The binder covers a largely helical patch near the C-terminal end of an arylamine N-acetyltransferase 1-like protein from Comatulida, the feather stars. A proline-containing loop runs between helices here, and the surface mixes nonpolar side chains with small polar and charged ones.

Target sequence: MLSYDDAKQFLEKILHIENFEKMFRENKLELLRDILRRYIHVEPFQGISSMSTKPEDRHLLTFEEIKQDMFARRGGLCYATNRFINVLLNTIGYDVYHNGCTVLNNHNSHLCNIARDLTKPGDLHLVDAGMAFPSWDPIPLDFENESPVYHVGFLYFKFVRKDNTILRLHKHDKRYDFPVNIDSKAWHQFWEMTTEPLAIESFHAMMTGIYTVPGIHKIPFLERITCVAFAEDKLIAIKDSTFLFENNDHQLEVREITTRTELVSTFLAYFPQFPLDMVEAAIDVAQSLKFDKNNFEDKTLQ

Starting design, a 68-residue minibinder: SDQLQRAFRIFDSLVQNTDDPDAAKLAADGYFLYLELMRDYGLADPDEIDALRAEFLARYNAKMGPYR

The predicted pose of the binder on its target:
Amino acid sequence: MLSYDDAKQFLEKILHIENFEKMFRENKLELLRDILRRYIHVEPFQGISSMSTKPEDRHLLTFEEIKQDMFARRGGLCYATNRFINVLLNTIGYDVYHNGCTVLNNHNSHLCNIARDLTKPGDLHLVDAGMAFPSWDPIPLDFENESPVYHVGFLYFKFVRKDNTILRLHKHDKRYDFPVNIDSKAWHQFWEMTTEPLAIESFHAMMTGIYTVPGIHKIPFLERITCVAFAEDKLIAIKDSTFLFENNDHQLEVREITTRTELVSTFLAYFPQFPLDMVEAAIDVAQSLKFDKNNFEDKTLQ
Amino acid sequence: SDQLQRAFRIFDSLVQNTDDPDAAKLAADGYFLYLELMRDYGLADPDEIDALRAEFLARYNAKMGPYR
């Protein structure tokens, strides 16, 4: 698993947090906020590591593999990013458990974290470093019906209680068409979570499918390139041959990349932590599958 | 290192194979950003980075005039 010395090394060398032990004693909430924000800035959401792996070698990642990826600043899918931060936070003395999320009717297809007793006994805070849209801050879960509206760059989001679950809702910014299919509603559901503790094994069946079976549950990460990070709190993303970036006015701009050389150079410029062979292998897989899709295309896969 | 040399060739080809000065500048900006991040992450020898930066800049200037 993760030793205290490994946790210290990650905090100091990768996240550049000095004196975290003093901060933990003095202000646990502010240390967690700093860890989460720095972690989001270092660790991209990406599937290209798995996509570039030969199909026969694909497997649900071990914690040791997750640890190696995070120390190399490669990030991963939600299983990797939220598992690592869960173990990291528990190693240094937080009380953090996993909870499950349903995305597009796929139960436990997103794994989250909830911190207990962060500011006072009995409180709960959501800690989500996964998917392309993390929580950014620890989110207090003490609201009666709905949370405040949070605003990070181009995105507005909030949380709404529904029976025994909590919905995460996104507001489509009128400058932001991507990736939302247009509906007249102002708010749309991104995911739905429960707050009960789940052991990591509760996710293994769903996550094994996501890591090994291309297109399972219409989840695209073994078929289409996705690599999303934040630079100075602004989104940078590569989705197949589309480059998205958030400008200084917090508007998303879209550039279509027309050559392989330009696509590879874009990866190198914004994600230099990925070995070039990994990047090129992921591009090869994505292009091979697009050829097959174009020949036998199924329009319902979106 | 091999990674830095391969990246050099990729970005240099973008500069050498275009007549569009905006495209050439974008490519050079990309390589210099790549080198800066490789230095910041400790993923390459700083002396090698400095040498490759100078060589790239010389080739860019020879084709496009002074980099700004």

On the binder's helix 1, Gln3 hydrogen-bonds to the backbone of target Leu276, and Arg6 forms a salt bridge with target Asp277. Binder Ile10, Phe11 and Leu14 together cover target Thr261, Ser265, Leu268 and Leu276. On helix 2, Leu33 meets target Ala269, while binder Tyr34, Leu37, Met38 and Tyr41 gather around target Pro272.

All structures and binding changes here are computed rather than measured, and reflect how a model rates each predicted interface. Each mutant is made from, and compared with, the best design so far, called the reference.

## Mutant 1: L37K

L37K, in helix 2, is predicted to strengthen binding. Both leucine and lysine rest against target Pro272, so the contacts do not explain the gain. Lysine's long hydrocarbon stem can plausibly stand in for leucine while its charged tip stays hydrated. Lys37 is carried forward.

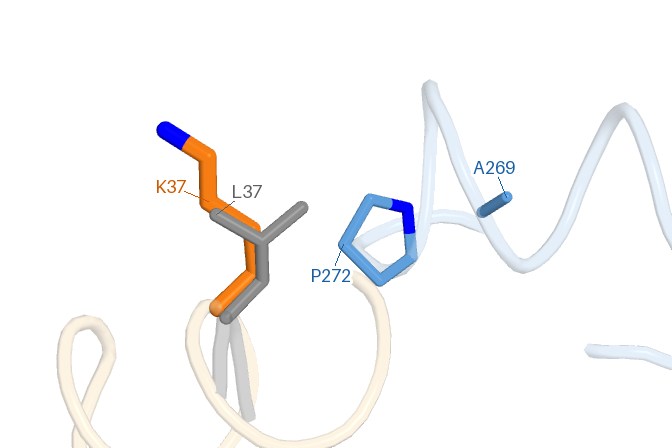
L37K, with the old side chain in gray, the new one in orange, and target Ala269 and Pro272 in blue. In every panel, a dashed line is a polar contact in that particular model; the text goes by what most predictions agree on, which may be fewer bonds.

## Mutant 2: M38F

With M38F, also in helix 2, predicted affinity decreases sharply. Met38 only grazes target Pro272, yet the mutant cannot be placed reliably on the target. A rigid ring may not fit where a flexible chain does. Met38 stays.

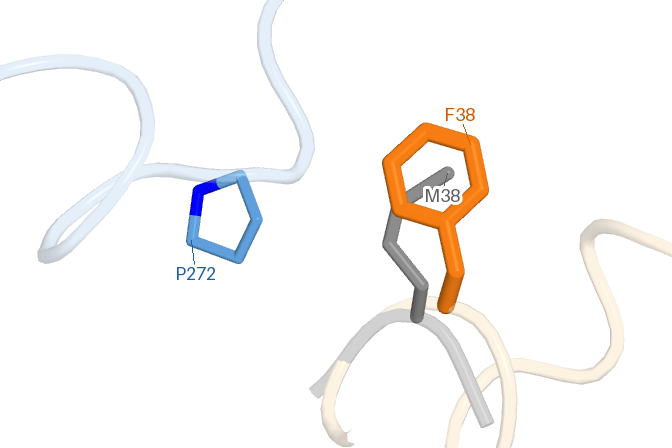
M38F beside target Pro272.

## Mutant 3: F11L

The helix 1 mutant F11L is predicted to bind far worse. Phe11 lies against target Ser265 and Leu268, and with leucine the binding arrangement becomes uncertain. Since leucine is also hydrophobic, the ring's size and flat shape probably matter. The reference is unchanged.

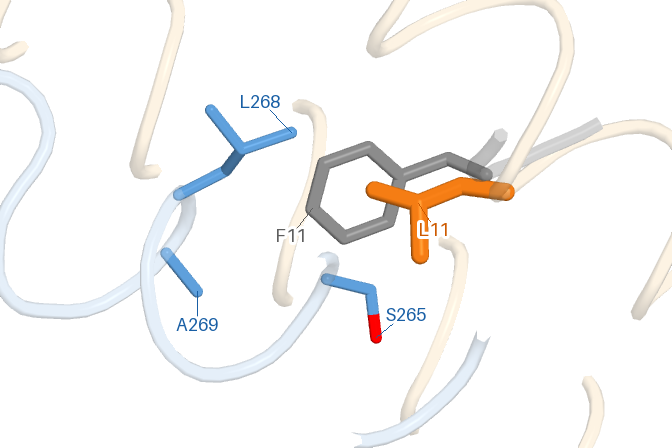
F11L superimposed on the reference pose, with target Ser265, Leu268 and Ala269.

## Mutant 4: L26D and L43Y

Combining L26D in helix 2 with L43Y in the following loop is predicted to weaken binding greatly. Binder Leu26 lightly contacts target Arg255, and binder Leu43 skims target Pro272 and Gln273. An aspartate could in principle pair with the arginine, but no dependable complex emerges. Either mutation or both could be responsible, and neither is kept.

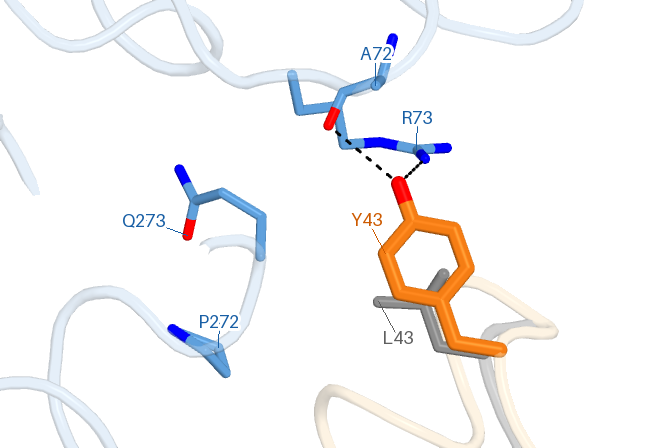
L43Y near target Ala72, Arg73, Pro272 and Gln273.

## Mutant 5: Y41L

Y41L, near the end of helix 2, causes a large decrease in predicted affinity. In the reference, Tyr41 leans on target Arg73 and Gln273, whereas leucine reaches only the arginine. An aromatic face likely suits the flat ends of these side chains better than a short, branched one does. Tyr41 is retained.

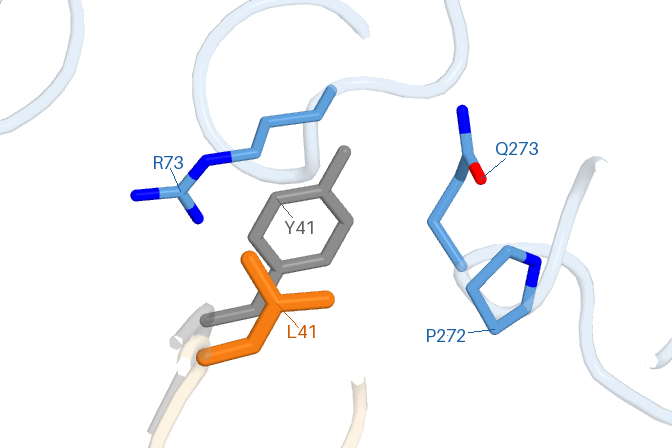
Y41L with target Arg73, Pro272 and Gln273.

## Mutant 6: G30E

Predicted affinity increases with G30E, in the middle of helix 2. Glycine, lacking a side chain, makes only marginal contact with target Ala269. Glutamate forms a salt bridge with target Arg255, lies along target Ala269 and Tyr270, and hydrogen-bonds to that tyrosine. It appears to fill unused space while bringing a negative charge to a positive partner. This mutant becomes the reference.

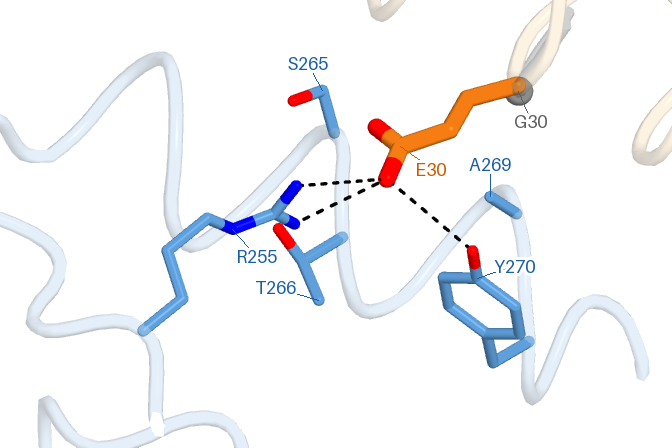
G30E among target Arg255, Ser265, Thr266, Ala269 and Tyr270.

## Mutant 7: L26I

L26I, a turn earlier in helix 2, is predicted to weaken binding. Leu26 now sits against target Arg255, which isoleucine hardly reaches, and binder Glu30 also loses its hydrogen bond to target Tyr270. Moving the side chain's branch closer to the backbone may unsettle this whole cluster. Leu26 stays.

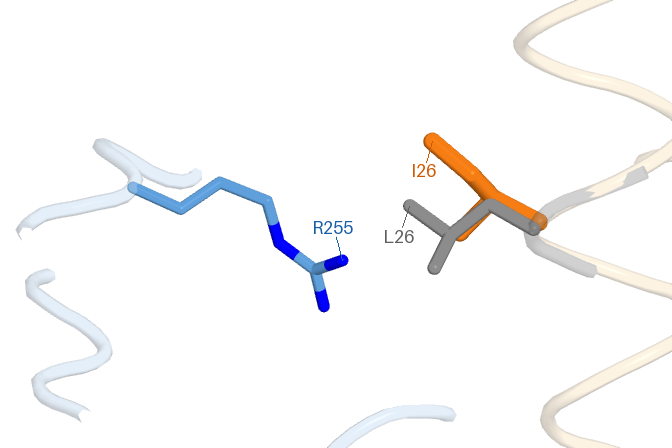
L26I next to target Arg255.

## Mutant 8: E30V

The helix 2 mutant E30V is predicted to bind much worse. Valine can supply neither glutamate's salt bridge to target Arg255 nor its hydrogen bond to target Tyr270, and the binder no longer has a well-defined placement. A short nonpolar group seems a poor substitute for reach and charge, and Glu30 remains.

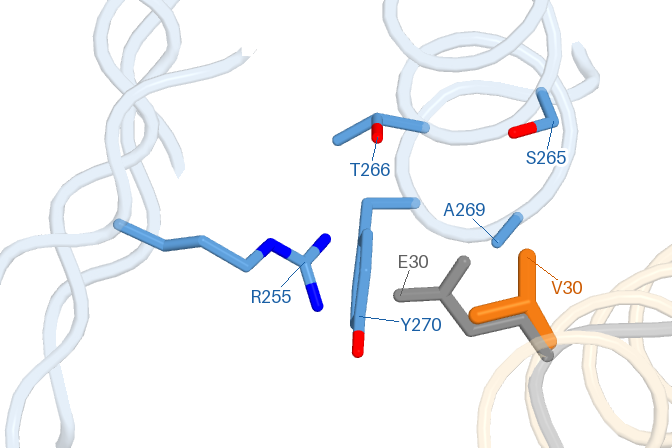
E30V overlaid on the reference pose, near target Arg255, Ala269 and Tyr270.

## Mutant 9: Q3E and Y41R

Together, Q3E in helix 1 and Y41R in helix 2 decrease predicted affinity steeply. Glu3 preserves the hydrogen bond to the backbone of target Leu276 but gives up glutamine's packing against target Pro275 and Leu276. Where Tyr41 covers target Arg73, Pro272 and Gln273, binder Arg41 hydrogen-bonds to the glutamine and brings its positive charge close to target Arg73. Binder Met38 also loses contact with target Pro272.

Charge repulsion is a plausible cause, though this mutant alone cannot separate the mutations. The pair is discarded.

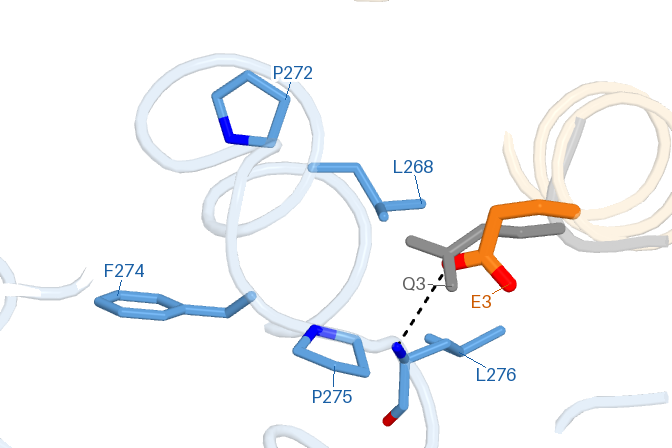
Q3E near target Phe274, Pro275 and Leu276.

## Mutant 10: I10L

I10L, in helix 1, is predicted to weaken binding severely. Ile10 contacts target Ser265 and Leu276, while leucine meets target Thr261 and Val264 instead. A new salt bridge between binder Arg6 and target Glu280 does not make up the loss. The two side chains are isomers, so shape is the likely issue. Ile10 is kept.

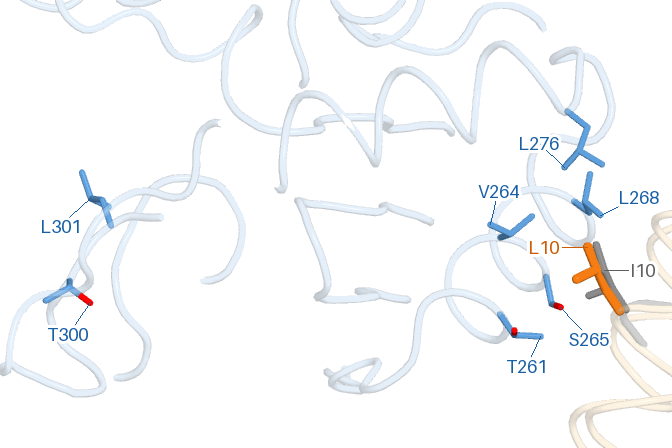
I10L with target Thr261, Val264, Ser265 and Leu276.

## Mutant 11: F11Q

Predicted affinity decreases greatly with F11Q in helix 1. Glutamine still contacts target Ser265 and adds a hydrogen bond to it, but loses target Leu268, which binder Ala7 now touches. Binder Ile10 parts from target Ser265, and binder Glu30 trades its contacts with target Tyr270 for a hydrogen bond to that serine. Taken with F11L, this suggests that the site favors a broad aromatic surface. Phe11 stays.

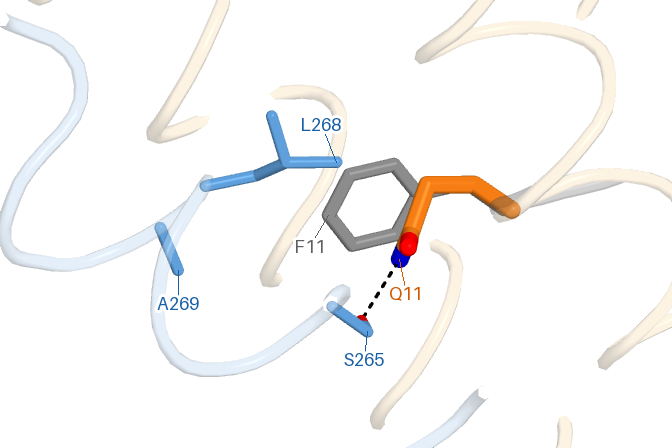
F11Q beside target Ser265, Leu268 and Ala269.

## Mutant 12: A7K

With A7K in helix 1, the design is predicted to bind far worse. Ala7 just brushes target Leu268, and the lysine mutant yields no trustworthy complex. There may be little room for a long, charged side chain beside this nonpolar residue. The reference keeps Ala7.

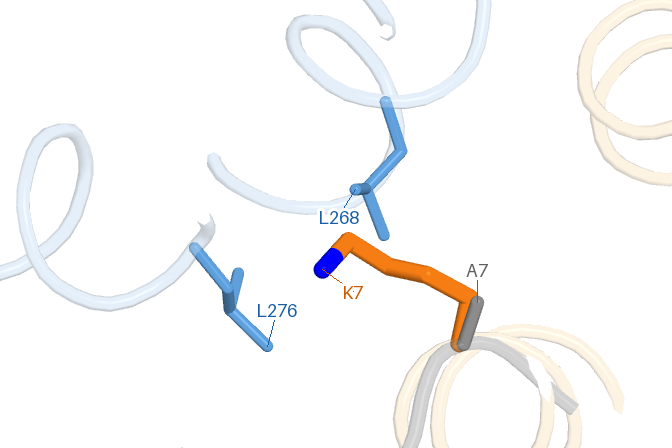
A7K superimposed on the reference pose, with target Leu268 and Leu276.

## Mutant 13: L43K

L43K, in the loop after helix 2, decreases predicted affinity. Leucine's faint contacts with target Pro272 and Gln273 give way to a lysine with no lasting partner on the target. Binder Met38 and Tyr41 also lose their hold on target Pro272, suggesting that the leucine helps position its neighbors. The mutation is dropped.

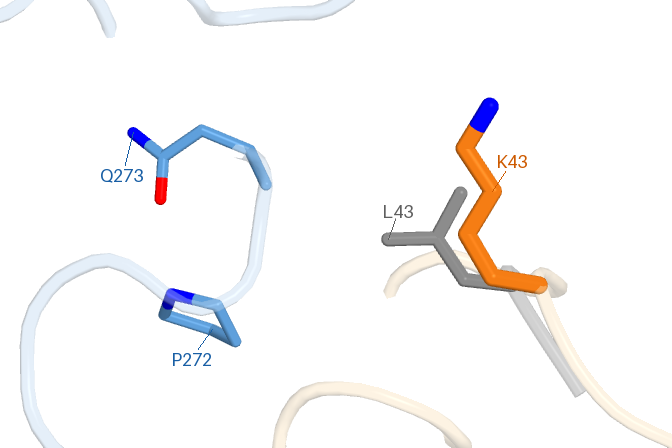
L43K near target Pro272 and Gln273.

## Mutant 14: E30A

E30A, in helix 2, is predicted to weaken binding substantially. Alanine retains only a glancing contact with target Ala269, and the interactions with target Arg255 and Tyr270 disappear. Glycine, valine and alanine all fall short of glutamate, which points to the value of its length and carboxylate. Glu30 stays.

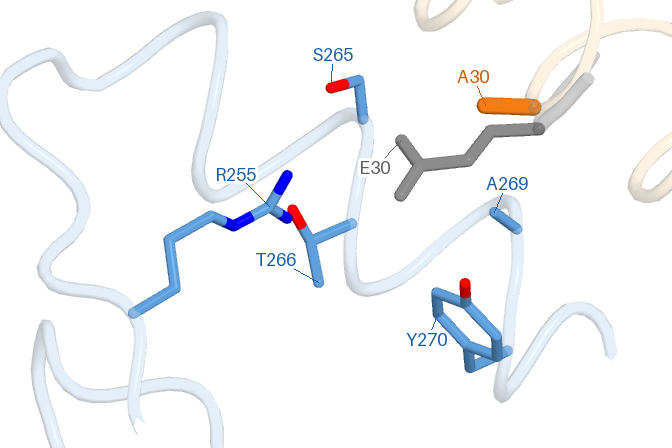
E30A with target Arg255, Ala269 and Tyr270.

## Mutant 15: Q3E and Y41W

Together, Q3E in helix 1 and Y41W in helix 2 increase predicted affinity. Glu3 keeps the packing and backbone hydrogen bond at target Leu276 but loses target Pro275. Binder Trp41 covers target Arg73, Pro272 and Gln273, as tyrosine does, while binder Met38 loses contact with the proline.

This design differs from mutant 9 only at position 41, so the predictions clearly favor tryptophan over arginine there. Its larger ring may also cover the site better than tyrosine, but the gain over the reference cannot be assigned to either mutation alone. Both are carried forward.

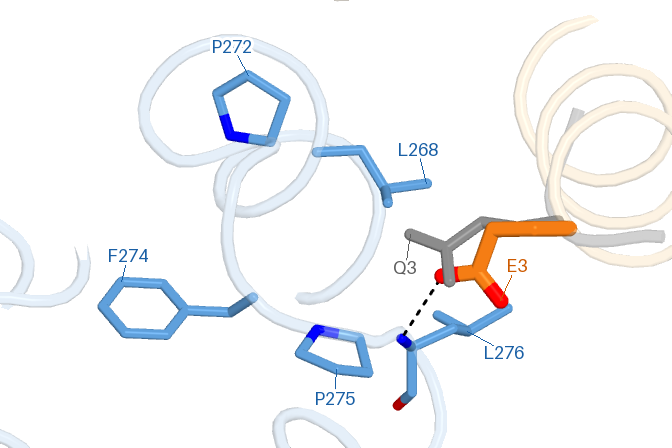
Q3E beside target Phe274, Pro275 and Leu276.

## Mutant 16: D2E

D2E, at the start of helix 1, leaves predicted affinity essentially unchanged. Neither side chain makes a persistent contact with the target, and both carry the same charge. The reference keeps Asp2.

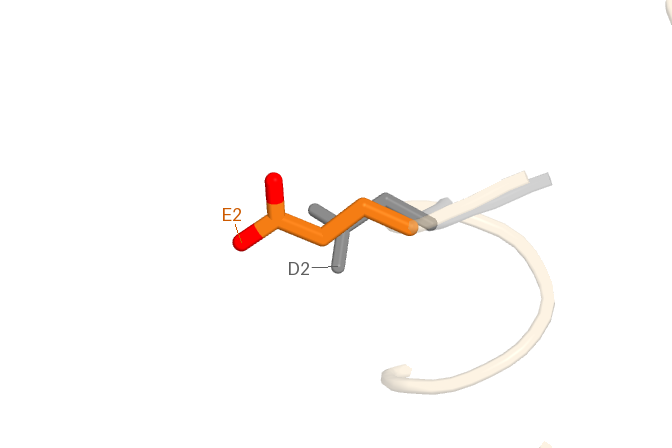
D2E, with no target residue close enough to show.

## Mutant 17: E36R

The helix 2 mutant E36R is predicted to bind better. Neither glutamate nor arginine consistently touches the target, so direct contacts offer no explanation. The charge reversal might act through longer-range electrostatics or through the binder's own structure. Arg36 is kept.

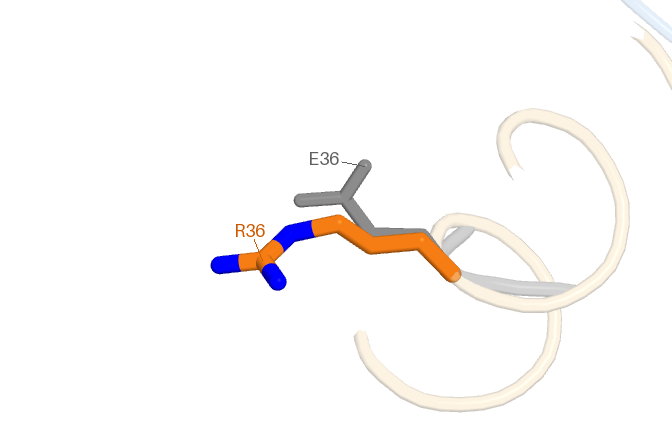
E36R, with no target residue near enough to draw.

## What the target favors

The best design overall is mutant 17, which carries Q3E, G30E, E36R, L37K and Y41W. It is predicted to bind far better than the starting design, and its interface is modelled with confidence.

Final sequence: SDELQRAFRIFDSLVQNTDDPDAAKLAADEYFLYLRKMRDWGLADPDEIDALRAEFLARYNAKMGPYR

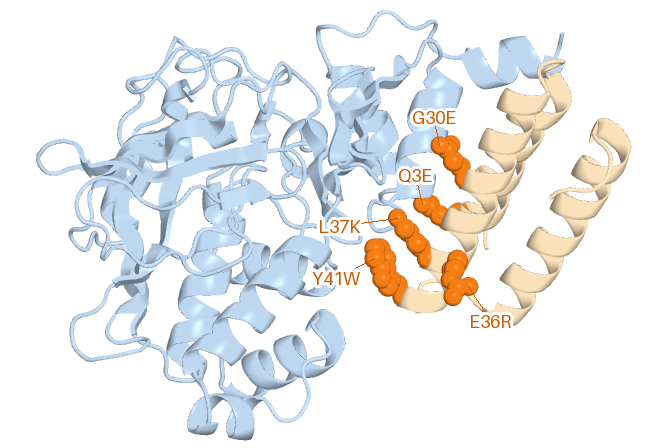
The final complex, with the target in pale blue, the binder in pale orange, and side chains that differ from the start as orange spheres.

On helix 1, the predictions favor closely fitted nonpolar side chains: an aromatic Phe11 against target Ser265 and Leu268, isoleucine rather than leucine at binder position 10, and a small alanine rather than lysine at position 7. Around them, binder Glu3, Arg6 and Leu14 engage the target's Leu276 backbone, Asp277 and Thr261, respectively, although their individual contributions are untested.

On helix 2, they favor glutamate at position 30, reaching target Arg255 and Tyr270, with binder Leu26 alongside. Binder Tyr34 and Lys37 flank target Pro272, and in the final complex the lysine also hydrogen-bonds to the backbone of target Ala269 and Tyr270. Binder position 41 calls for a large aromatic ring across target Arg73, Pro272 and Gln273, while position 36 does better with arginine than glutamate.

The predictions argue against removing the rings at binder positions 11 and 41, placing a positive charge beside target Arg73, or replacing binder Glu30 with a short, uncharged residue. They also urge care where contact is light, since a ring at binder position 38 and lysine at position 7 or 43 are each predicted to weaken binding.